# Reshaping a nanobody against an archease domain-containing protein

The target is an archease domain-containing protein from unclassified Elusimicrobiota.

Target sequence: MGKEFKTISHTDDLGIVVYGKNLKELFESAAFGMFSLIAKPVKYSKMKFMSVTVTANNTEDLLIAYLNELQHYYSVRKILLRSSKIMFLSENKVSAKITGEEISKHVILNDIKSARYHDLKIVKTRAGYKTEIIFEV

Starting nanobody, numbered sequentially along the chain: QVKLEESGGGLVQAGRSLRLSCAASEHGPSIQAMGWFRQAPGKERESVAVISFRGDNTSYADSVKGRFTISRDNAKKTLYLQMNSLKPEDTAVYYCAADTLYSNGDWSWGQGTQVTVSS

In silico complex, binder last:
Amino acid sequence: MGKEFKTISHTDDLGIVVYGKNLKELFESAAFGMFSLIAKPVKYSKMKFMSVTVTANNTEDLLIAYLNELQHYYSVRKILLRSSKIMFLSENKVSAKITGEEISKHVILNDIKSARYHDLKIVKTRAGYKTEIIFEV
Amino acid sequence: QVKLEESGGGLVQAGRSLRLSCAASEHGPSIQAMGWFRQAPGKERESVAVISFRGDNTSYADSVKGRFTISRDNAKKTLYLQMNSLKPEDTAVYYCAADTLYSNGDWSWGQGTQVTVSS
Repeated sequence: MGKEFKTISHTDDLGIVVYGKNLKELFESAAFGMFSLIAKPVKYSKMKFMSVTVTANNTEDLLIAYLNELQHYYSVRKILLRSSKIMFLSENKVSAKITGEEISKHVILNDIKSARYHDLKIVKTRAGYKTEIIFEV
Repeated sequence: QVKLEESGGGLVQAGRSLRLSCAASEHGPSIQAMGWFRQAPGKERESVAVISFRGDNTSYADSVKGRFTISRDNAKKTLYLQMNSLKPEDTAVYYCAADTLYSNGDWSWGQGTQVTVSS
């Protein structure tokens, strides 16, 4: 499972640089990174398992649409993502199994509203893929 | 790596107060949260109080709400825990912890300070 990211934090901007050896791991790392900035679990509570499917016009838009669907689960259903596994990924569609946790014993780190579409590019590297994602806070 | 040093523990009678301090090597933008955890003999380590560094959001264990207050002083690079109305069940080793942007979800821990509350 992809979990490799670095945090970008300047004045009013919050974001992540995400790495993956393939696109599936890039998507997994992006989800993990975003939720690591949303809240810090301090005690385990009841785990939840869900499936998510998202479509978009291209891979960059797909990544953002995927992250925003996960944020929607958090904001509406109070489920904090702990991990994700990408089951299917094409240019226009992603399906994932989500392991999440109901918020009860957490501290909120950042009030992330959404992942921003503007200027996202997925870059191929020798080690795989890299992208920079900026969040609306 | 952030270095954490706790102080202020000791033996105290029930109903009395203690203030724990945690000196940290940094309190800058690399810190997401800091907190106090405790471990009583024969029990698992549990969170007591946590404070986020953006927005000062706090979380307290139910057993300490209304009695304990977490706070921080960035100029002194110090985290505090004011513990009022202490009870024998508060007896534990208290640990300072920090969550940094470079730790990927892991807490960094201090060495701990013993708090013993006698009846």

All structures and effects on binding here are computed estimates, and none has been tested in an experiment.

## 1. Asp99 to Ala and Asn104 to Asp

The mutant carrying Asp99 to Ala and Asn104 to Asp should bind the target less avidly than the starting design, our first baseline. The substitutions move a negative charge along the binder's CDR3 loop. Neither design can be placed reliably on the target, so no contact explains the drop, and the baseline stays.

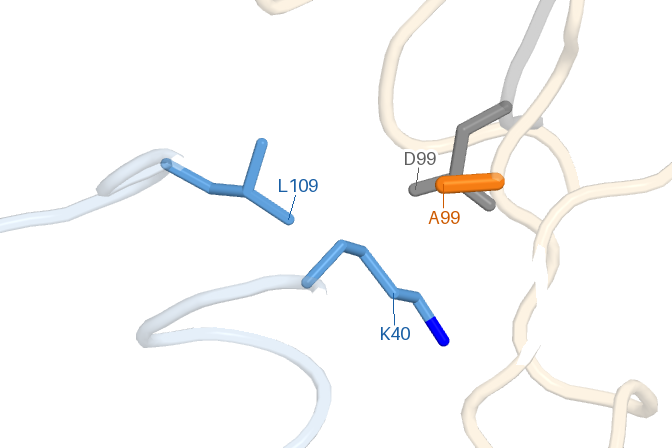
Asp99 to Ala near target Lys40 and Leu109, with the old side chain in gray, the new one in orange and target residues in blue. Each close-up shows one of several predicted models, with close polar atoms joined by dashes; the text counts only contacts that most of the models share.

## 2. Arg54 to Asn and Asn57 to Glu

The variant with Arg54 to Asn and Asn57 to Glu is predicted to bind less tightly than the baseline. The binder's CDR2 loop loses a positive charge and gains a negative one. Without a trustworthy model of either complex, we cannot tell whether charge is the cause. Both substitutions are dropped.

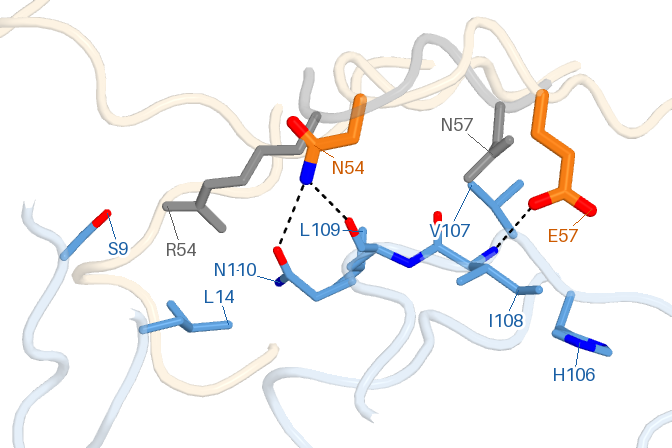
Arg54 to Asn and Asn57 to Glu, with target Ser9, Leu14 and His106 through Asn110.

## 3. Asp99 to Leu and Asn104 to Pro

With Asp99 to Leu and Asn104 to Pro, computed affinity for the target goes down. Two polar CDR3 side chains become nonpolar, and proline also restricts the backbone. The binder's placement is still uncertain, so the cause remains open and the starting design stays.

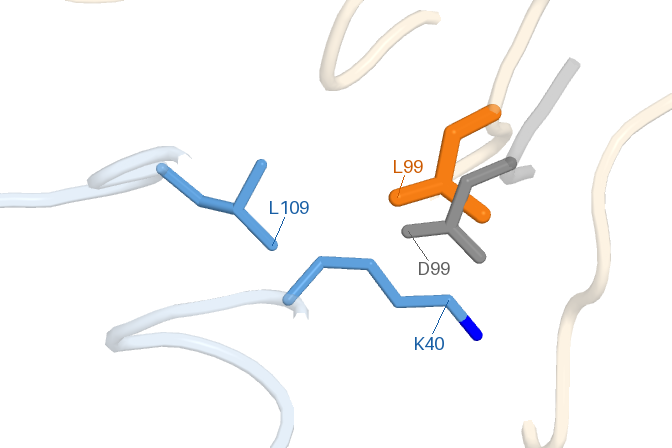
Asp99 to Leu, with target Lys40 and Leu109.

## 4. Asp99 to Ala and Gly105 to Val

Under Asp99 to Ala and Gly105 to Val, the interface is expected to become weaker. CDR3 gives up a charge and trades a flexible glycine for a branched residue. Again there are no dependable contacts to interpret, and neither substitution is kept.

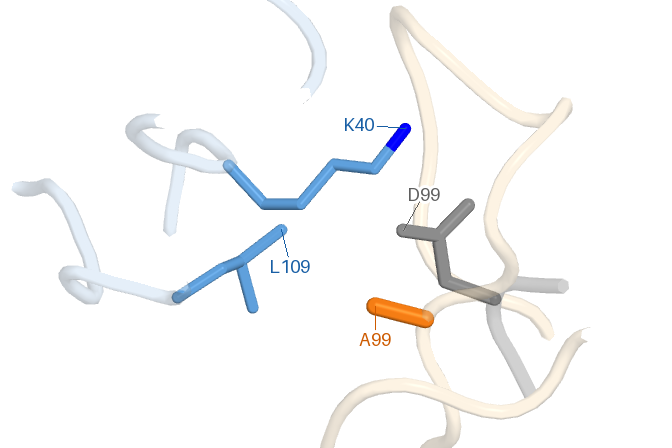
Asp99 to Ala, shown with target Lys40 and Leu109.

## 5. Ser52 to Ala and Gly55 to Thr

For Ser52 to Ala and Gly55 to Thr, both in CDR2, predicted binding is greatly improved. The nanobody now takes up a well-defined position on the target. Its Ala52 rests against target Val107 and Leu109, while Thr55 lies against target Ile108 and hydrogen bonds to that residue's backbone.

The chemistry looks well matched. Alanine offers a small nonpolar surface to two hydrophobic neighbors, and threonine combines a methyl group for packing with a hydroxyl for hydrogen bonding. Either or both could account for the gain, and together they form the new baseline.

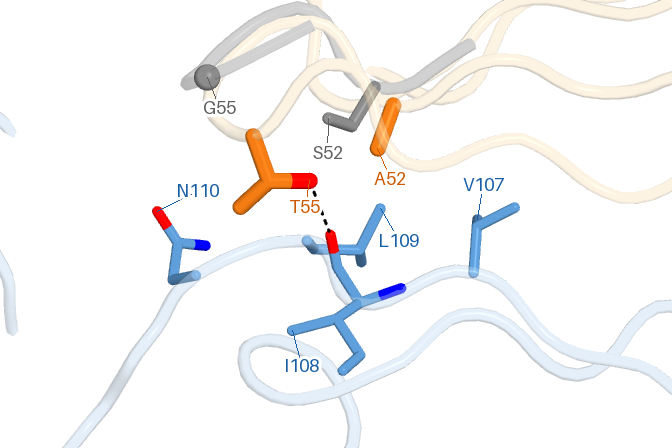
Ser52 to Ala and Gly55 to Thr, with target Val107, Ile108, Leu109 and Asn110.

## 6. Ser59 to Arg and Asp99 to Ser

The mutant with Ser59 to Arg and Asp99 to Ser is expected to bind far less avidly than the baseline. Before the change, Ser59 in CDR2 only grazes target Val42, Lys105, His106 and Val107, while Asp99 in CDR3 leans on target Lys40 and forms a salt bridge with it.

The variant has no reliable placement. Adding a positive charge near one target lysine and removing a negative charge beside another may be electrostatically costly. The baseline stands.

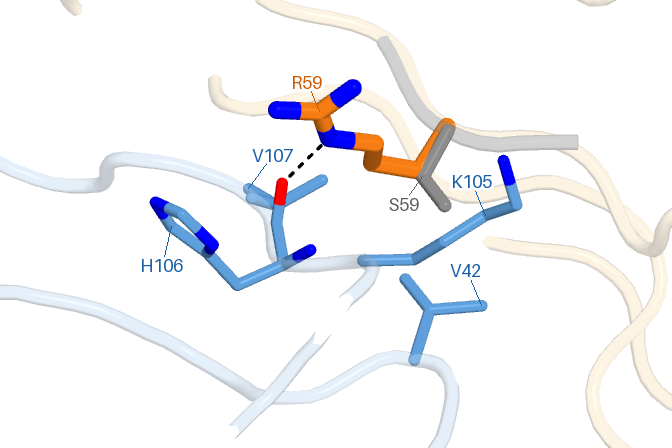
Ser59 to Arg, with target Val42, Lys105, His106 and Val107.

## 7. Thr55 to Lys and Leu101 to Ala

With Thr55 to Lys and Leu101 to Ala, the modeled complex holds together far less tightly. Lys55 loses threonine's hydrogen bond and packing at target Ile108 and only brushes target Thr11. In CDR3, Leu101 sits against target Thr7 and bonds to it through its own backbone, whereas Ala101 merely skims target Phe5 and Thr7.

The whole binder shifts. Its Phe37 meets target Val42, but its Ser47 and Val50 lose their hold on that residue, and its Gln32 leaves target Leu109. Weakening two loops at once plausibly lets it slide, and the variant is discarded.

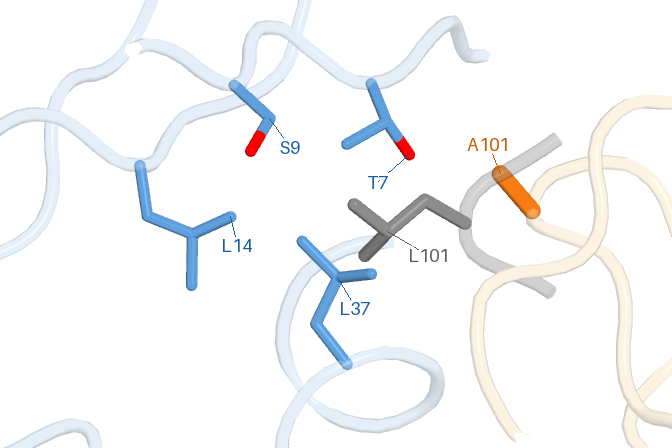
Leu101 to Ala, with target Thr7, Ser9, Leu14 and Leu37.

## 8. Thr55 to Lys and Asp106 to Glu

Under Thr55 to Lys and Asp106 to Glu, predicted affinity falls sharply, and the binder's position becomes uncertain. Asp106 in CDR3 has only a glancing contact with target Lys40, and glutamate preserves its charge. Replacing the threonine that grips target Ile108 is therefore the likelier culprit, though it is not tested alone. Neither substitution is kept.

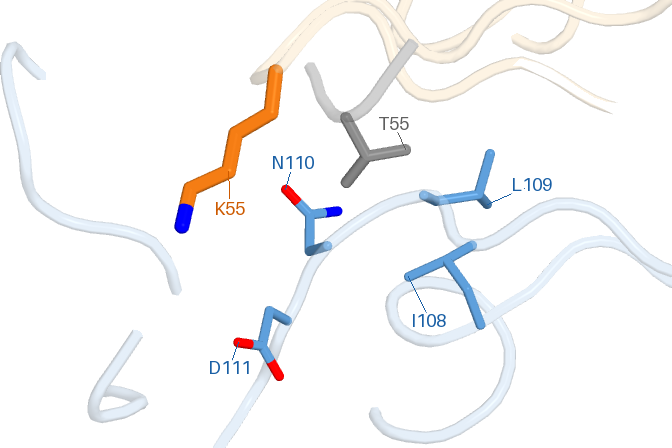
Thr55 to Lys, with target Ile108, Leu109, Asn110 and Asp111.

## 9. Ser59 to Phe and Asp99 to Leu

With Ser59 to Phe and Asp99 to Leu, the interface is predicted to become stronger. Where serine hardly reaches the target, Phe59 settles against target Val42 and Lys105. Leu99 gives up the salt bridge but stays against target Lys40 and also reaches target Leu109. Elsewhere, binder Thr55 gains contact with target Asn110, binder Asn57 leaves target Val107, and the backbone of binder Tyr60 loses a hydrogen bond to target Lys105.

Lysine has a long hydrocarbon stem, so nonpolar neighbors can suit it, and the added packing seems to outweigh the lost polar bonds. Leu99 also appears in the weaker variant 3, so its value may depend on the residues around it. This pair joins the baseline.

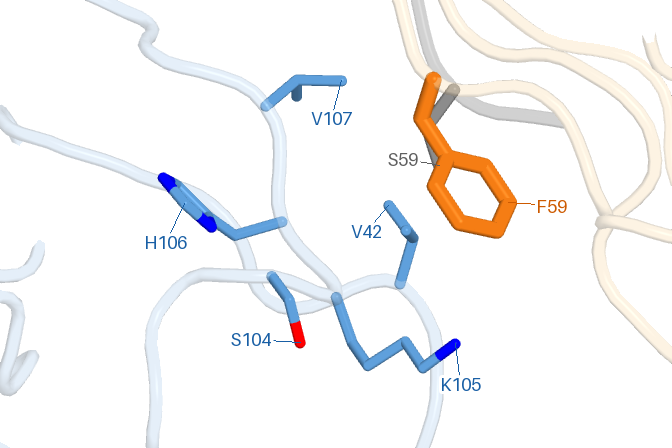
Ser59 to Phe, with target Val42 and Ser104 through Val107.

## 10. Phe59 to His and Gly105 to Asn

For Phe59 to His and Gly105 to Asn, predicted binding is about steady. His59 keeps the contact with target Val42 but not target Lys105. The binder's Asn105 retains glycine's backbone hydrogen bond to target Lys40 and adds one from its side chain.

Meanwhile, binder Arg54 loses its hydrogen bond to target Asn110, and binder Thr55 its packing against target Ile108. Gains and losses appear to cancel, and the baseline is unchanged.

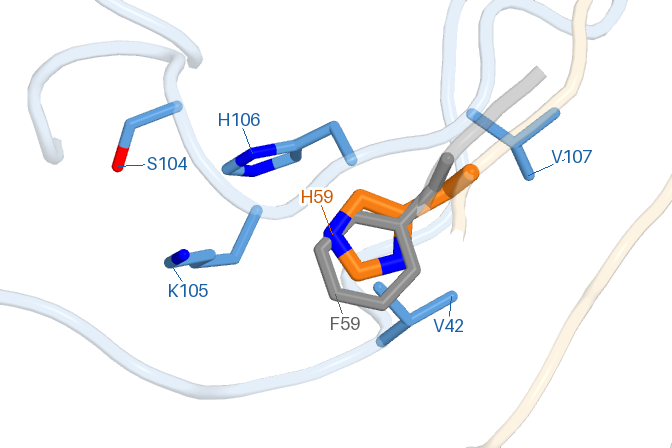
Phe59 to His, with target Val42 and Ser104 through Val107.

## 11. Asn57 to Asp and Thr58 to Ile

The CDR2 mutant with Asn57 to Asp and Thr58 to Ile is expected to bind more avidly than the baseline. Locally, little changes. Asp57, like asparagine, lies against target Ile108 and hydrogen bonds to its backbone, while Ile58, like threonine, only grazes target Val107. Over in CDR3, Tyr102 gains contact with target Thr7.

These contacts do not clearly explain the gain. A carboxylate may accept the backbone hydrogen bond more strongly than an amide, or isoleucine may steady the binder's local shape. Both substitutions are carried forward.

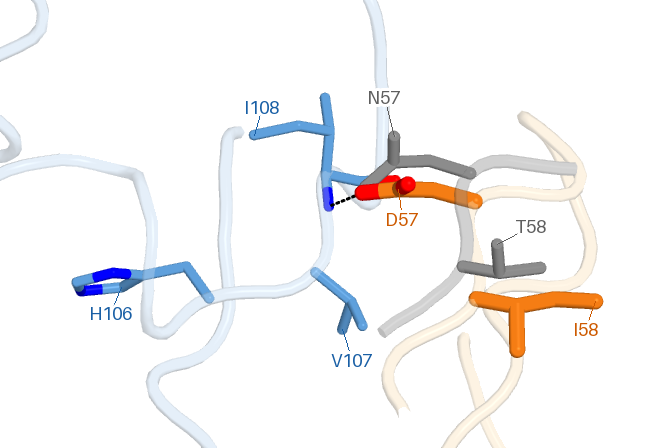
Asn57 to Asp and Thr58 to Ile, with target His106, Val107 and Ile108.

## 12. Leu101 to Lys and Tyr102 to Phe

The variant with Leu101 to Lys and Tyr102 to Phe is predicted to bind much less tightly. In the baseline, both CDR3 residues rest on target Thr7, and the backbone of Leu101 hydrogen bonds to it. The variant cannot be positioned with confidence. A charge may be unwelcome where leucine sits, although the missing tyrosine hydroxyl could matter too. The baseline stays.

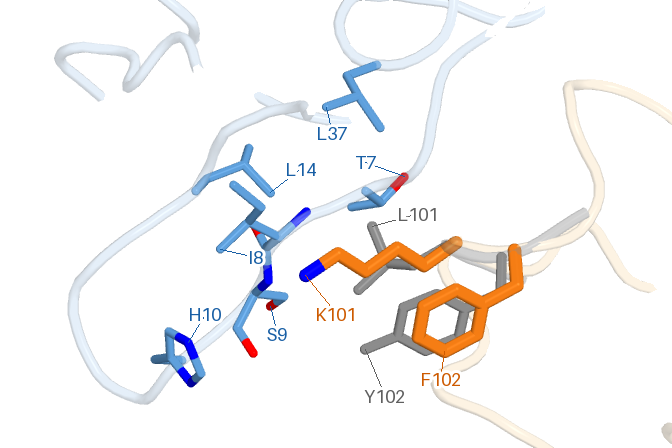
Leu101 to Lys and Tyr102 to Phe overlaid on the baseline's pose, with target Thr7 through His10, Leu14 and Leu37.

## 13. Leu99 to Gly and Leu101 to Phe

Under Leu99 to Gly and Leu101 to Phe, modeled affinity goes down. Gly99 loses target Leu109 and scarcely reaches target Lys40. The larger Phe101 touches target Leu37 and Leu109 as well as Thr7, but loses the backbone hydrogen bond to Thr7.

Other contacts rearrange. Binder Tyr102 and Asp106 gain hydrogen bonds to target Thr7 and Lys40, respectively, while binder Gln32 and Gly105 lose theirs to target Asn110 and Lys40. Binder Asn104 also stops packing against target Phe5. The ring's extra reach apparently cannot repay these losses, and the pair is dropped.

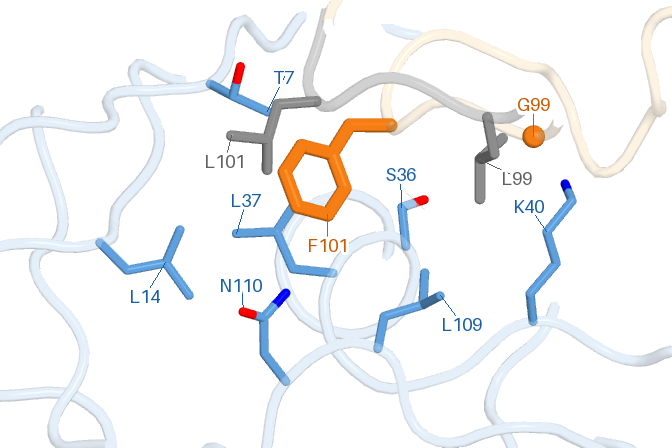
Leu99 to Gly and Leu101 to Phe, with target residues including Thr7, Leu37, Lys40 and Leu109.

## 14. Arg54 to Asn and Thr55 to Ile

With Arg54 to Asn and Thr55 to Ile, the interface is expected to become far weaker. Asn54 preserves arginine's hydrogen bond to target Asn110. Ile55 still touches target Ile108, but has no hydroxyl to bond with its backbone and loses contact with target Leu109 and Asn110. Binder Asp57 gains target Val107, while binder Tyr102 leaves target Thr7.

The contacts point toward position 55, though Asn54 also occurs in the weaker variant 2 and may contribute. Neither substitution is kept.

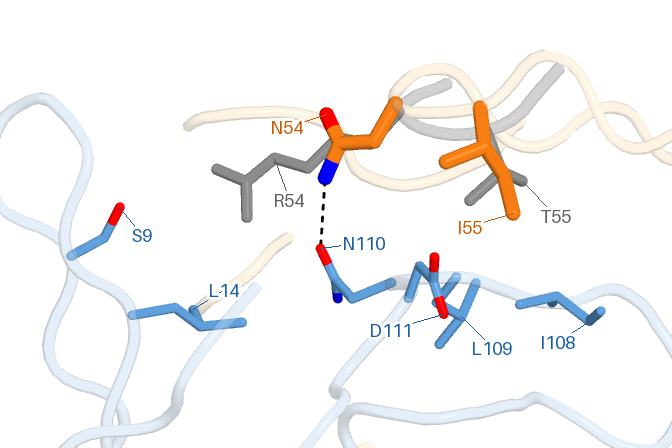
Arg54 to Asn and Thr55 to Ile, with target Ser9, Leu14 and Ile108 through Asp111.

## 15. Ala52 to Phe and Asn104 to Val

For Ala52 to Phe and Asn104 to Val, computed binding is much worse, and no dependable arrangement of the complex emerges. In the baseline, Ala52 tucks against target Leu109, where a phenyl ring may not fit. Binder Asn104 lies against target Phe5 and hydrogen bonds to its backbone, a bond that valine's side chain cannot make. Either change could be responsible, and the baseline stands.

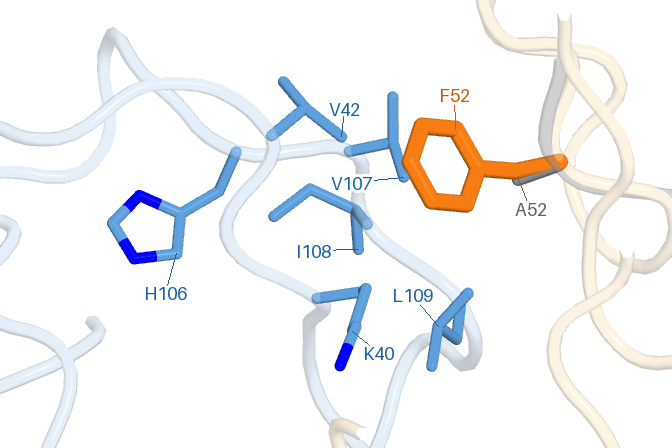
Ala52 to Phe overlaid on the baseline's pose, with target Lys40, Val42 and His106 through Leu109.

## 16. Thr55 to Val and Trp107 to Glu

The mutant with Thr55 to Val and Trp107 to Glu is predicted to bind far less avidly. Valine has nearly threonine's shape and keeps its contacts with target Ile108, Leu109 and Asn110, but not the hydrogen bond to the Ile108 backbone. In CDR3, Glu107 touches target Lys40 as tryptophan does and adds a salt bridge. Once more, binder Asp57 gains target Val107 and binder Tyr102 leaves target Thr7.

This suggests that the hydroxyl of Thr55 matters, although losing tryptophan's broad surface may also be costly. The salt bridge does not rescue the variant, which is set aside.

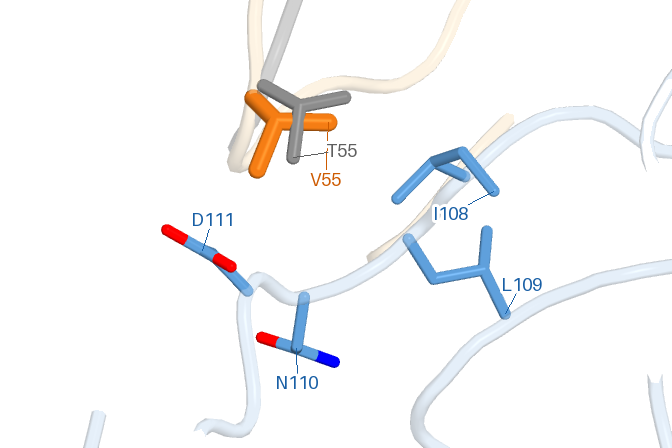
Thr55 to Val, with target Ile108, Leu109, Asn110 and Asp111.

## 17. Ala52 to Leu and Leu101 to Ile

With Ala52 to Leu and Leu101 to Ile, the complex is expected to hold together far less tightly, and the binder has no well-defined position. Leucine, like phenylalanine, may crowd the space Ala52 occupies beside target Leu109. Isoleucine branches closer to the backbone than leucine, which could disturb the packing and backbone hydrogen bond of Leu101 at target Thr7. Both substitutions are dropped.

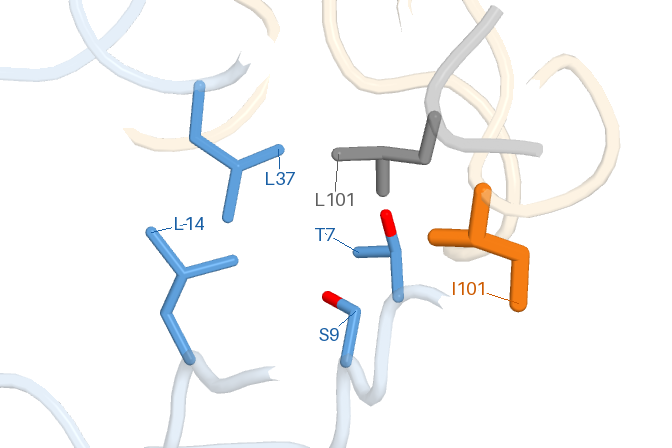
Leu101 to Ile, with target Thr7, Ser9, Leu14 and Leu37.

## What this target wants from a binder

The best design is variant 11, which is predicted to bind far better than the start and has a confidently modeled interface. It carries Ser52 to Ala, Gly55 to Thr, Asn57 to Asp, Thr58 to Ile, Ser59 to Phe and Asp99 to Leu.

Final sequence: QVKLEESGGGLVQAGRSLRLSCAASEHGPSIQAMGWFRQAPGKERESVAVIAFRTDDIFYADSVKGRFTISRDNAKKTLYLQMNSLKPEDTAVYYCAALTLYSNGDWSWGQGTQVTVSS

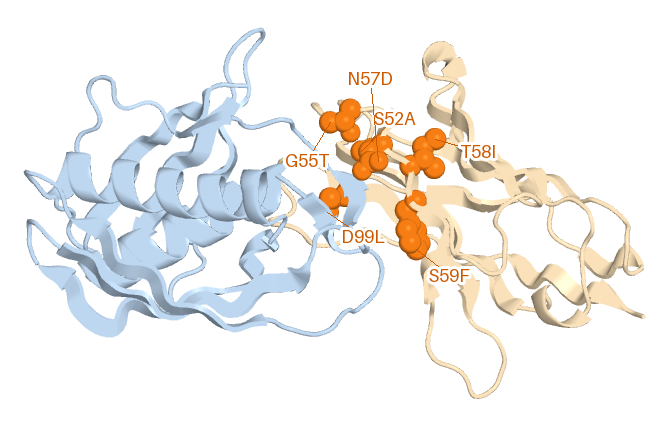
The final complex, with the target in pale blue, the binder in pale orange and side chains that differ from the start as orange spheres.

Substitutions come in pairs throughout, so preferences at single positions are inferences. In CDR2, the predictions favor a small Ala52 against target Leu109, with Thr55 and Asp57 hydrogen bonding to the backbone of target Ile108. An aromatic ring at binder position 59 covers target Val42 alongside binder Ser47 and Val50, and in the final model also touches target Lys43. Binder Gln32 and Arg54 supply hydrogen bonds to target Asn110.

In CDR3, they favor the nonpolar bulk of Leu99 and Trp107 around target Lys40, where a salt bridge appears optional and the backbone of binder Gly105 provides a hydrogen bond. Leu101 and Tyr102 cover target Thr7, and the amide of Asn104 engages the backbone of target Phe5.

The changes to avoid, going by the predictions, are enlarging binder Ala52, trading Thr55 for a side chain without a hydroxyl, shrinking position 99 and making the binder more positive near the target's lysines. Leu101 is also best left alone, since every variant that replaces it, even with isoleucine, is predicted to bind more weakly.